# Mutational analysis of a minibinder against nucleoside diphosphate kinase

The target was nucleoside diphosphate kinase.

Target sequence: MKNDYEKTLLLIKPDGVERKTIGQIISRFEQRGLDIVALKLLQASAEQLRAHYAEHVTKDFYPEMEEYMSRGPICALVIGGVQAQSVVRTMMGATMPAQAAPGTIRGDLALNPLDGPIENLVHGSDSLESAAREISIWFPELAN

Starting binder sequence: SPNMTPEEREFYDQFVSKMEMIERAMKEIRAKGKKSKKDKEYLKRLEKRYAFNEKNVKQLEAQ

Predicted complex (target, then binder):
């Protein structure tokens, strides 16, 4: 049998930090039995954001995403556990907050004002391959 | 568009969903008999957001 222990990246976006949801979100992962492998509060750089969103840097909406993600600090985490990548994605809820189920992070906590960018509180890696790449961007100190 | 990556499709769905919510909000404001200055300014921001999201949808559809 393969080892089911996984590591994934989670970002609490500036709206999540502004609304003081860091502690509650971390508590949900710990209550679910996941490990907090790494954690830091930081100002995202343009270089980090271009690497993270490399697929989208030429799209018309990219400058707005960069502005959103850099308007204040973010909280970056590495979450570990059995099947952590898919478990974290399920706990986040649907990408659009108005459609996210009660009991999920987005369903309980996200607002997404209509007159601005999509503000959906959190980012979680969408695959193990993405998780490895994204961890290397936000936690380069762990690659060595 | 059949050429979207999974992440591009997530963005596409988010833009479309937000346009639908904005459209409903604009209809509610426009249906008011008397609009405050705040209502009129909010309506302008919603119209701008709708147009921006529509442009993004078309960009993704065109690739």
């Amino acid at each position: 049998m393969k080892n089911d222990y996984e590591k994934t990246l989670l970002l609490i976006k500036p709206d999540g930090v502004e609304r003081k949801t860091i502690g509650q979100i971390i508590s949900r992962f710990e209550q679910r039995g996941l490990d907090i492998v790494a954690l830091k509060l930081l100002q995202a750089s343009a270089e980090q954001l271009r690497a993270h969103y490399a697929e989208h840097v030429t799209k018309d909406f990219y400058p707005e995403m960069e502005e959103y993600m850099s308007r204040g600090p973010i909280c970056a985490l590495v979450i570990g556990g059995v099947q952590a990548q898919s478990v974290v994605r399920t706990m986040m809820g649907a990408t659009m907050p108005a459609q996210a189920a009660p009991g999920t992070i987005r369903g309980d906590l996200a607002l997404n004002p209509l007159d601005g960018p999509i503000e959906n509180l959190v980012h979680g890696s969408d695959s193990l391959e993405s998780a490895a790449r994204e961890i290397s961007i936000w936690f380069p100190e762990l690659a060595n | 568009s059949p050429n979207m990556t999974p992440e591009e499709r997530e963005f596409y769905d988010q833009f479309v969903s937000k346009m639908e919510m904005i459209e409903r909000a604009m209809k509610e404001i426009r249906a008011k008999g008397k609009k405050s200055k705040k209502d009129k300014e909010y309506l302008k921001r919603l119209e701008k957001r709708y147009a921006f999201n529509e442009k993004n949808v078309k960009q993704l559809e065109a690739q």

All structures and effects on binding were computed, and none was measured in an experiment.

## Step 1: Y42->H + R45->H + N56->F

In helix 2 of the binder, Y42 packed against target D115, R45 formed a salt bridge with it, and N56 lay against target F61. The combination was predicted to be very harmful, and the starting design remained the parent for the next step. H42 only grazed the target, H45 made a hydrogen bond in place of the salt bridge, and F56 packed against target D60 and F61. A looser hold on D115, added bulk at position 56, or both may have been responsible.

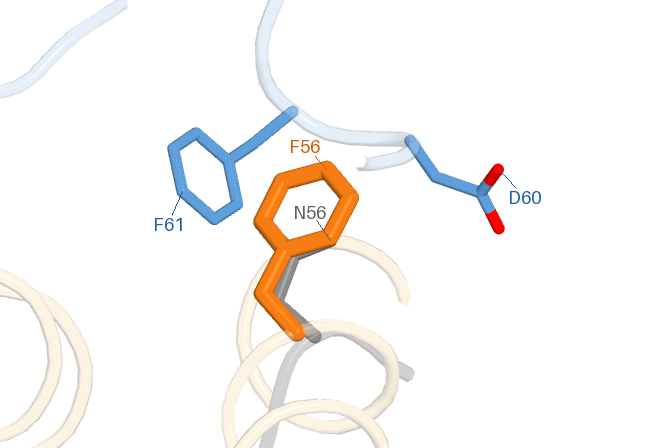
N56->F beside target D60 and F61, with the old side chain in gray, the new one in orange and target residues in blue. Here and below, any dashes link polar atoms that lie close in one sampled model; the description keeps to bonds found in a majority of the models.

## Step 2: E7->S + N56->S

E7, in helix 1, packed against and hydrogen-bonded to target H56, close to the negative charge of target E55. N56 touched target F61. This pair was predicted to be helpful and became the parent. S7 kept the hydrogen bond, while S56 only brushed F61. Relief of charge repulsion was a plausible cause, although neither serine was tested alone.

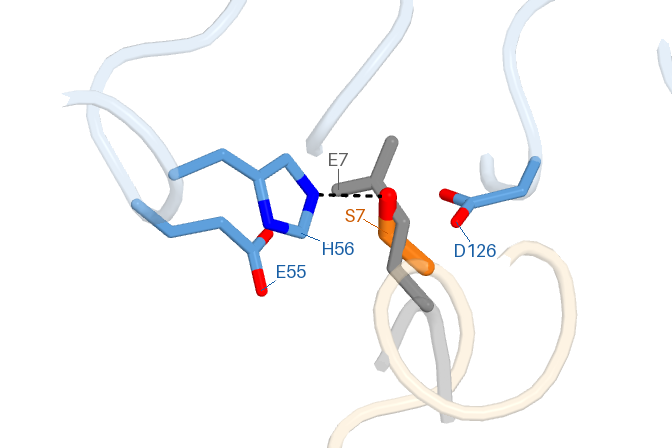
E7->S with target E55, H56 and D126.

## Step 3: K18->N + M21->L + E23->R

In helix 1, K18 hydrogen-bonded to target N112 and the backbone of P113, G116 and P117. Both K18 and M21 packed against target L114, whereas E23 had no stable contact. The mutations were predicted to be helpful together and were carried forward. N18 kept the bond to N112 and packed against target M96 and I118, L21 touched target A98 as well as L114, and R23 stayed clear. A closer fit to these nonpolar residues may have outweighed the lost backbone bonds.

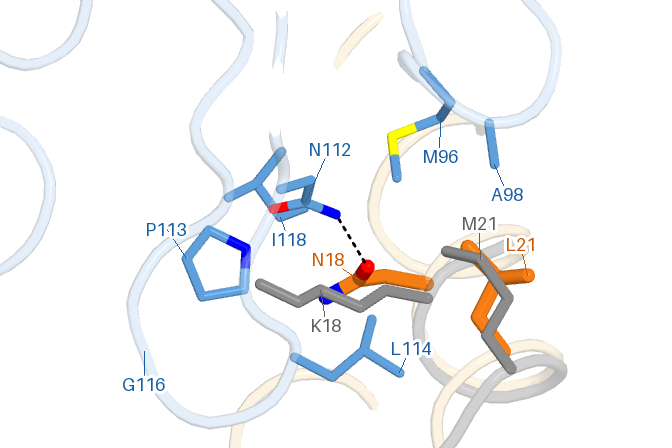
K18->N and M21->L among target M96, A98, N112, L114 and I118.

## Step 4: P6->K + Y42->R

P6, early in helix 1, grazed target D126, and Y42 rested on target D115. The changes were predicted to be harmless but no improvement, so the parent was kept. K6 hydrogen-bonded to the backbone of D126, and R42 formed a salt bridge with D115. Such polar contacts may have done little more than replace interactions with water.

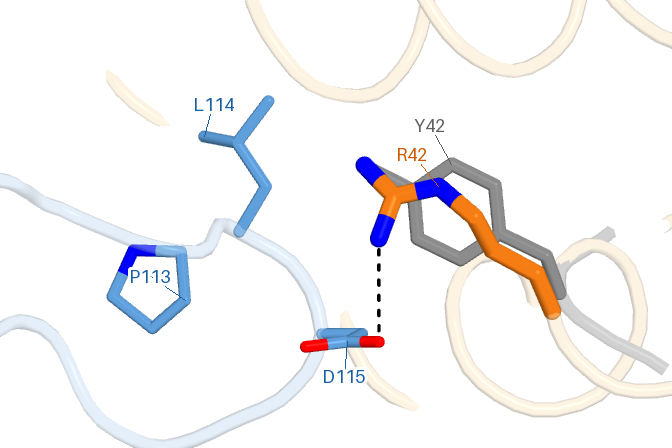
Y42->R near target P113, L114 and D115.

## Step 5: T5->S + R49->N

T5, in the loop before helix 1, hydrogen-bonded to target E55. R49, in helix 2, formed a salt bridge with target E64, packed against D115 and G116, and bonded to the G116 backbone. The predicted effect was neutral, and the parent stood. S5 preserved the bond to E55. N49 lost the salt bridge but bonded to the backbone of target L114 and G116, which may have compensated.

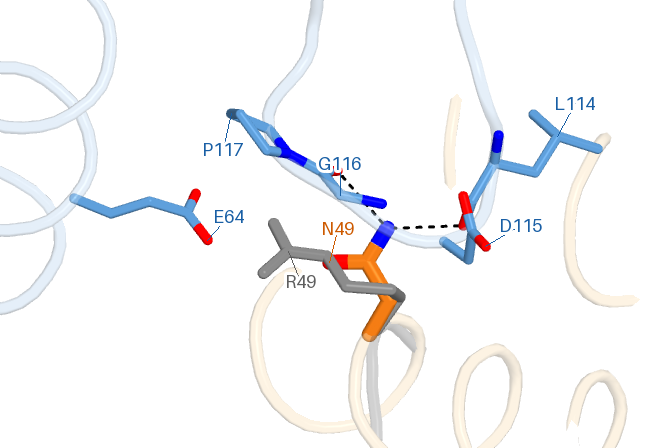
R49->N with target E64 and the L114 to P117 loop.

## Step 6: E10->D + Q59->K

E10, in helix 1, formed a salt bridge with target R89 and a hydrogen bond with T95, near the like charge of D126. Q59, in helix 2, packed against target K59 and D60 and bonded to the D60 backbone. The pair was predicted to be harmful and was discarded. The shorter D10 kept only the bond to T95. The new lysine formed a salt bridge with D60 but lost the other glutamine contacts apart from packing on D60, and binder K55 and L60 also lost packing. Disturbance of this end of helix 2 may have contributed.

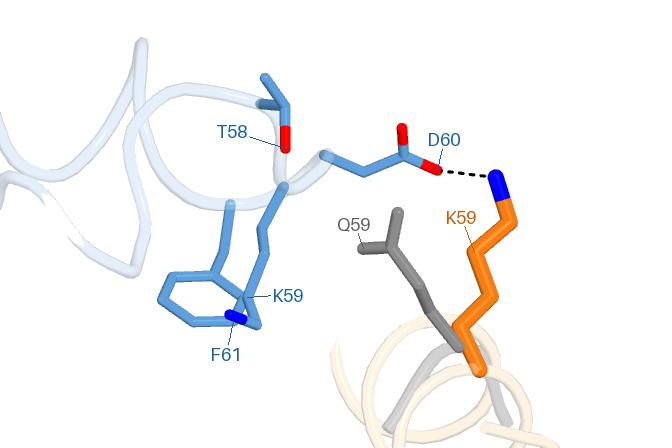
Q59->K beside target T58, K59, D60 and F61.

## Step 7: Q14->M + Y42->R + R49->N

Q14, in helix 1, packed against target T95 and M96, while Y42 and R49 contacted the target loop around D115. The set was predicted to be neutral and was not adopted. M14 additionally reached target I118, R42 bonded to D115 and the P113 backbone, and N49 again traded its salt bridge for backbone bonding. Gains and losses may have been small or offsetting.

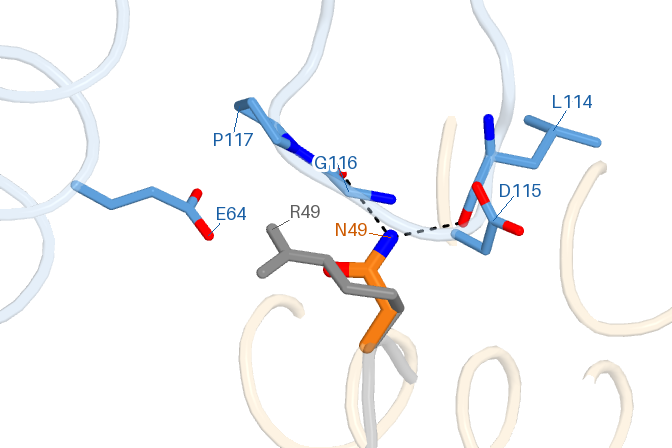
R49->N near target E64, L114, D115 and G116.

## Step 8: P6->K + Y42->R + R49->N

P6 lay at the edge of target D126, Y42 against D115, and R49 between E64 and G116. Predicted binding was essentially unchanged, as was the parent. K6, R42 and N49 largely repeated their earlier contacts, suggesting that these polar arrangements were about as good as the originals.

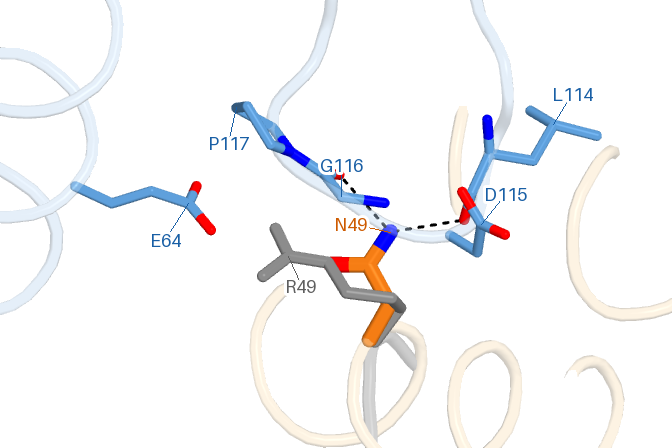
R49->N alongside target E64 and L114 to P117.

## Step 9: F11->W + L21->F

In helix 1, F11 packed against target H56, F61 and M65, and L21 against A98 and L114. The larger residues were predicted to be harmless, without displacing the parent. W11 kept the same partners, and F21 added target M96 and Q99. Both sites apparently had room for bulk but little need for it.

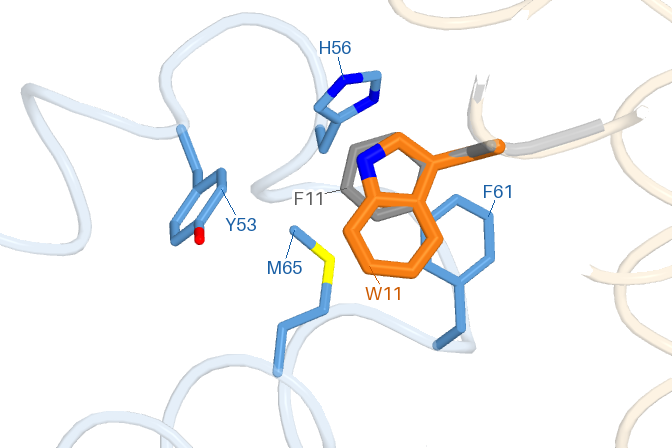
F11->W among target Y53, H56, F61 and M65.

## Step 10: T5->S + E41->G + V57->A

T5 bonded to target E55, while E41 and V57 in helix 2 made no lasting target contact. The mutations were predicted to be neutral and were left out. S5 kept the bond, and G41 and A57 stayed off the interface, which probably explained the tolerance.

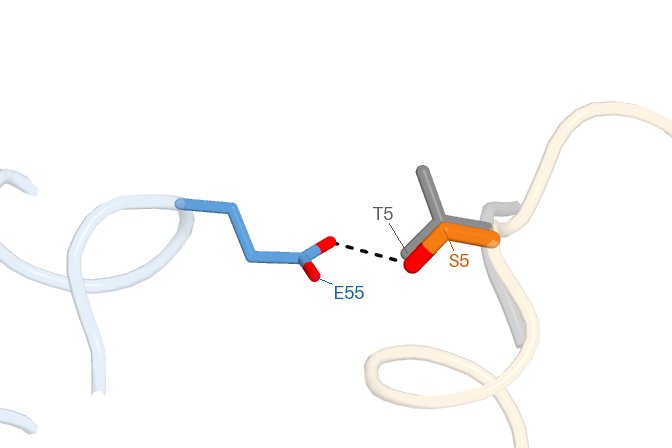
T5->S next to target E55.

## Step 11: N18->R + R49->E

N18 bonded to target N112 and packed against M96 and I118, and R49 linked target E64 with G116. The prediction was that this pair was harmful, so the parent was retained. R18 bonded to the backbone of target P113, G116 and P117 instead of N112. E49 lost the salt bridge and backbone bond and placed a negative charge near E64. Since neutral asparagine had been tolerated there, repulsion was a likely factor, though R18 may have shared the blame.

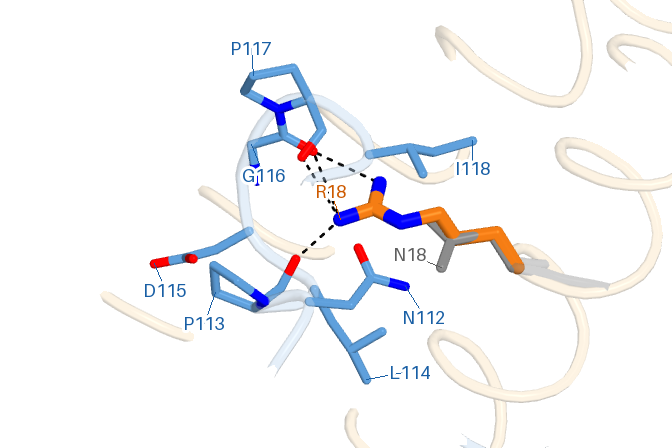
N18->R with target N112 to I118.

## Step 12: Q14->M + A25->V

Q14 lay against target T95 and M96, and A25, further along helix 1, grazed L114. These mutations were predicted to be harmless, with no gain over the parent, which stayed. M14 reached target I118 and V25 packed against L114. The contacts did not explain why the extra packing brought no benefit.

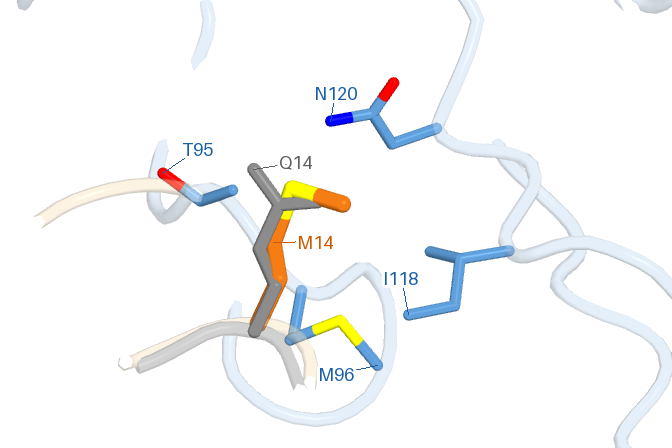
Q14->M near target T95, M96, I118 and N120.

## Step 13: T5->S + P6->K + R49->N

T5 bonded to target E55, P6 brushed D126, and R49 paired with E64. A neutral effect was predicted, leaving the parent in place. S5 kept its bond, K6 packed against D126, and N49 again bonded to the target backbone at L114 and G116, apparently an even exchange.

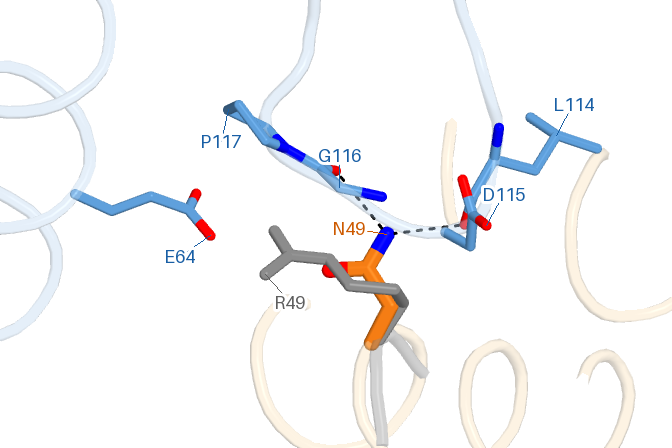
R49->N facing target E64 and L114 to P117.

## Step 14: E10->Q + S17->Q

E10 bonded to target R89 and T95, and S17 in helix 1 lightly touched M96 and Q99. The pair was predicted to be harmless but was not carried forward. Q10 made only glancing contact, and Q17 packed against M96. The R89 salt bridge therefore seemed dispensable, unless the new packing or the loss of repulsion from target D126 made up for it.

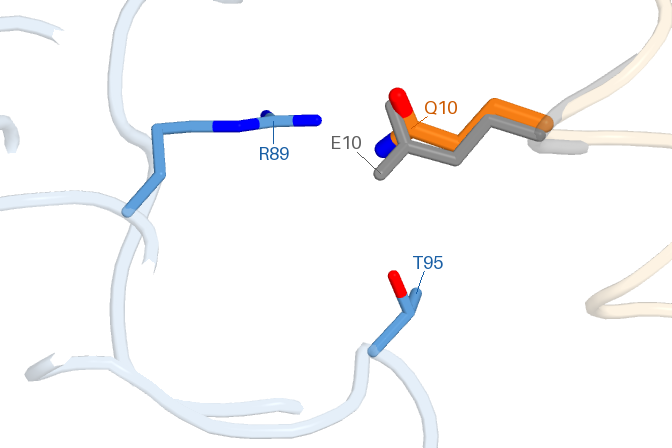
E10->Q beside target R89 and T95.

## Step 15: E8->L + R49->L

E8, in helix 1, packed against target H56 and K59 and formed a salt bridge with K59, despite lying near E55. R49 bonded to target E64 and the G116 backbone. This combination was predicted to be severely harmful and was dropped. The binder could not be placed reliably, so no new contacts could be assigned. Leucine side chains cannot form salt bridges or hydrogen bonds, and polar anchoring at one or both sites may have been needed.

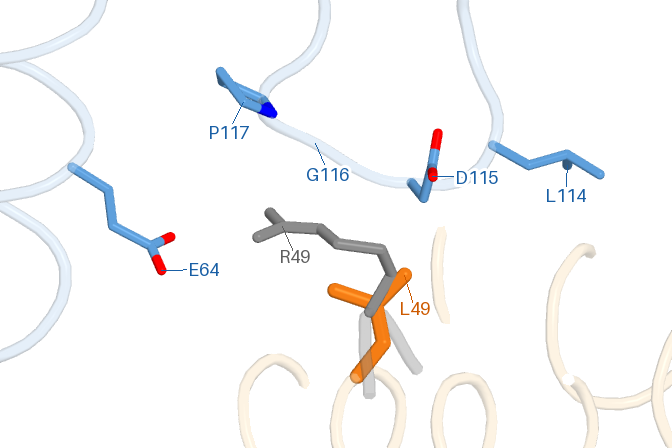
R49->L with target E64 and L114 to P117.

## Step 16: I22->L + R45->K

I22, in helix 1, packed against target L114, and R45 formed a salt bridge with D115. Both swaps together were predicted to be neutral, and the parent was unchanged. L22 still touched L114, and K45 packed against D115 without the salt bridge. Loss of that bridge alone was thus unlikely to explain step 1.

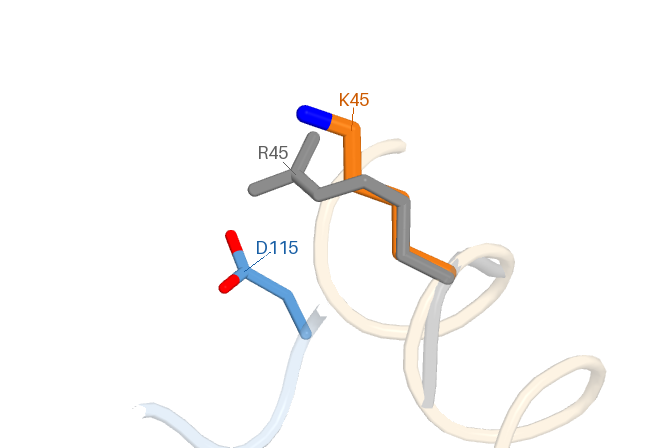
R45->K next to target D115.

## Step 17: F15->R + N18->G + L46->A

F15, in helix 1, packed against target F61 and I118, and N18 contacted M96, N112 and I118. L46, in helix 2, lay against target L114 and D115. The set was predicted to be very harmful and was rejected. R15 touched only F61, while G18 and A46 made only faint contact. Lost packing and a charge beside nonpolar residues were likely causes, and glycine may also have weakened the helix.

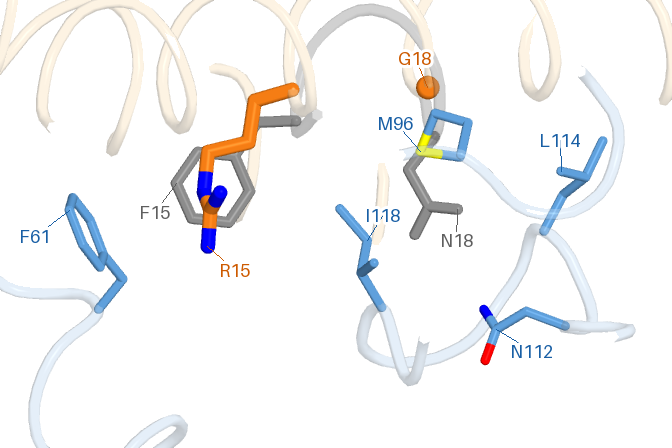
N18->G and F15->R among target F61, M96, N112, L114 and I118.

## Step 18: F52->L + K55->Y

In helix 2, F52 packed against target F61 and E64, and K55 formed a salt bridge with D60. The mutations were predicted to be harmless, though not enough to replace the parent. L52 lost stable contact, while Y55 packed against and hydrogen-bonded to D60. Either the original contacts mattered little or the tyrosine compensated.

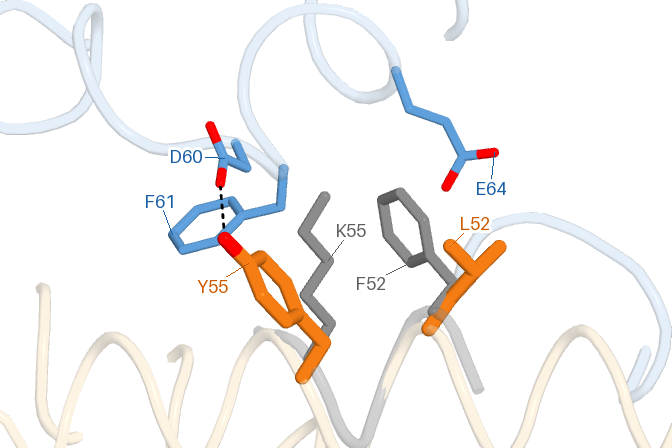
K55->Y and F52->L near target D60, F61 and E64.

## Step 19: T5->S + Q14->M + K40->E

T5 bonded to target E55, Q14 touched T95 and M96, and K40 in helix 2 had no stable contact. The outcome was predicted to be neutral, and the parent was kept. S5 held its bond, M14 again reached target I118, and E40 stayed off the interface, probably too distant for its reversed charge to matter.

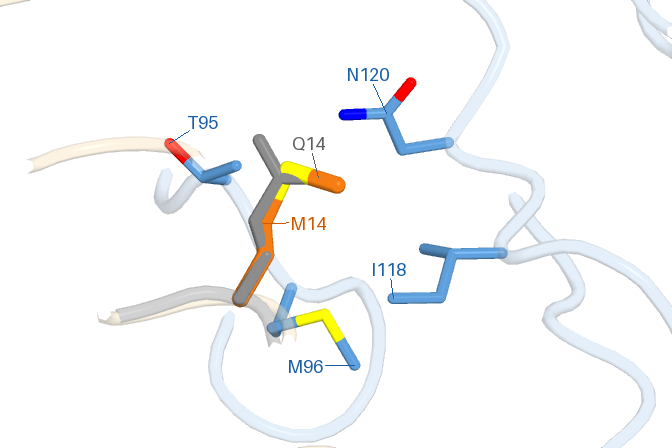
Q14->M with target T95, M96, I118 and N120.

## Final design and target preferences

The best design came from step 3 and carried E7->S + K18->N + M21->L + E23->R + N56->S. Its modelled interface was confident, and it was predicted to bind far better than the starting design.

Final binder sequence: SPNMTPSEREFYDQFVSNMELIRRAMKEIRAKGKKSKKDKEYLKRLEKRYAFNEKSVKQLEAQ

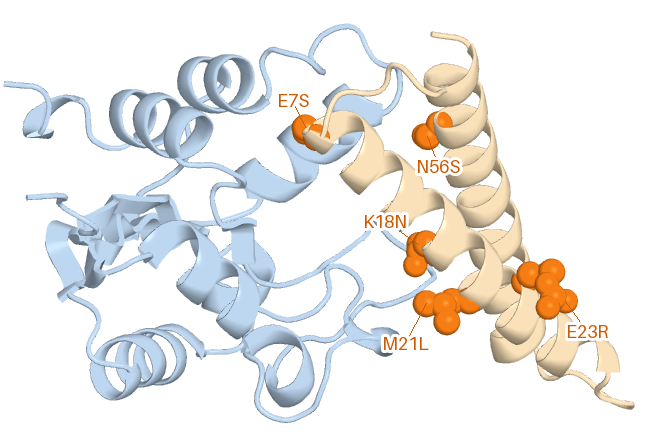
The final complex, with the target in pale blue, the binder in pale orange and side chains that differ from the start as orange spheres.

The predictions favored a nonpolar core, with an aromatic residue at binder position 11 against target H56, F61 and M65, F15 against F61 and I118, and hydrophobic residues at 21, 22 and 46 around target L114. Asparagine at 18 suited the site between target M96, N112 and I118. Around this core they favored serine at 7 and 56, the E8 salt bridge to target K59, Q59 beside target D60, and arginine or asparagine at 49 bonded to the target backbone at G116. Target D115 accepted tyrosine or arginine at 42 and arginine or lysine at 45.

The predictions argued against acidic residues facing target E55 or E64, leucines at 8 and 49, and shrinking or charging the core. Histidines at 42 and 45 with phenylalanine at 56, and aspartate at 10 with lysine at 59, were also disfavored. Because mutations were always made in groups, these preferences applied most firmly to the combinations tested.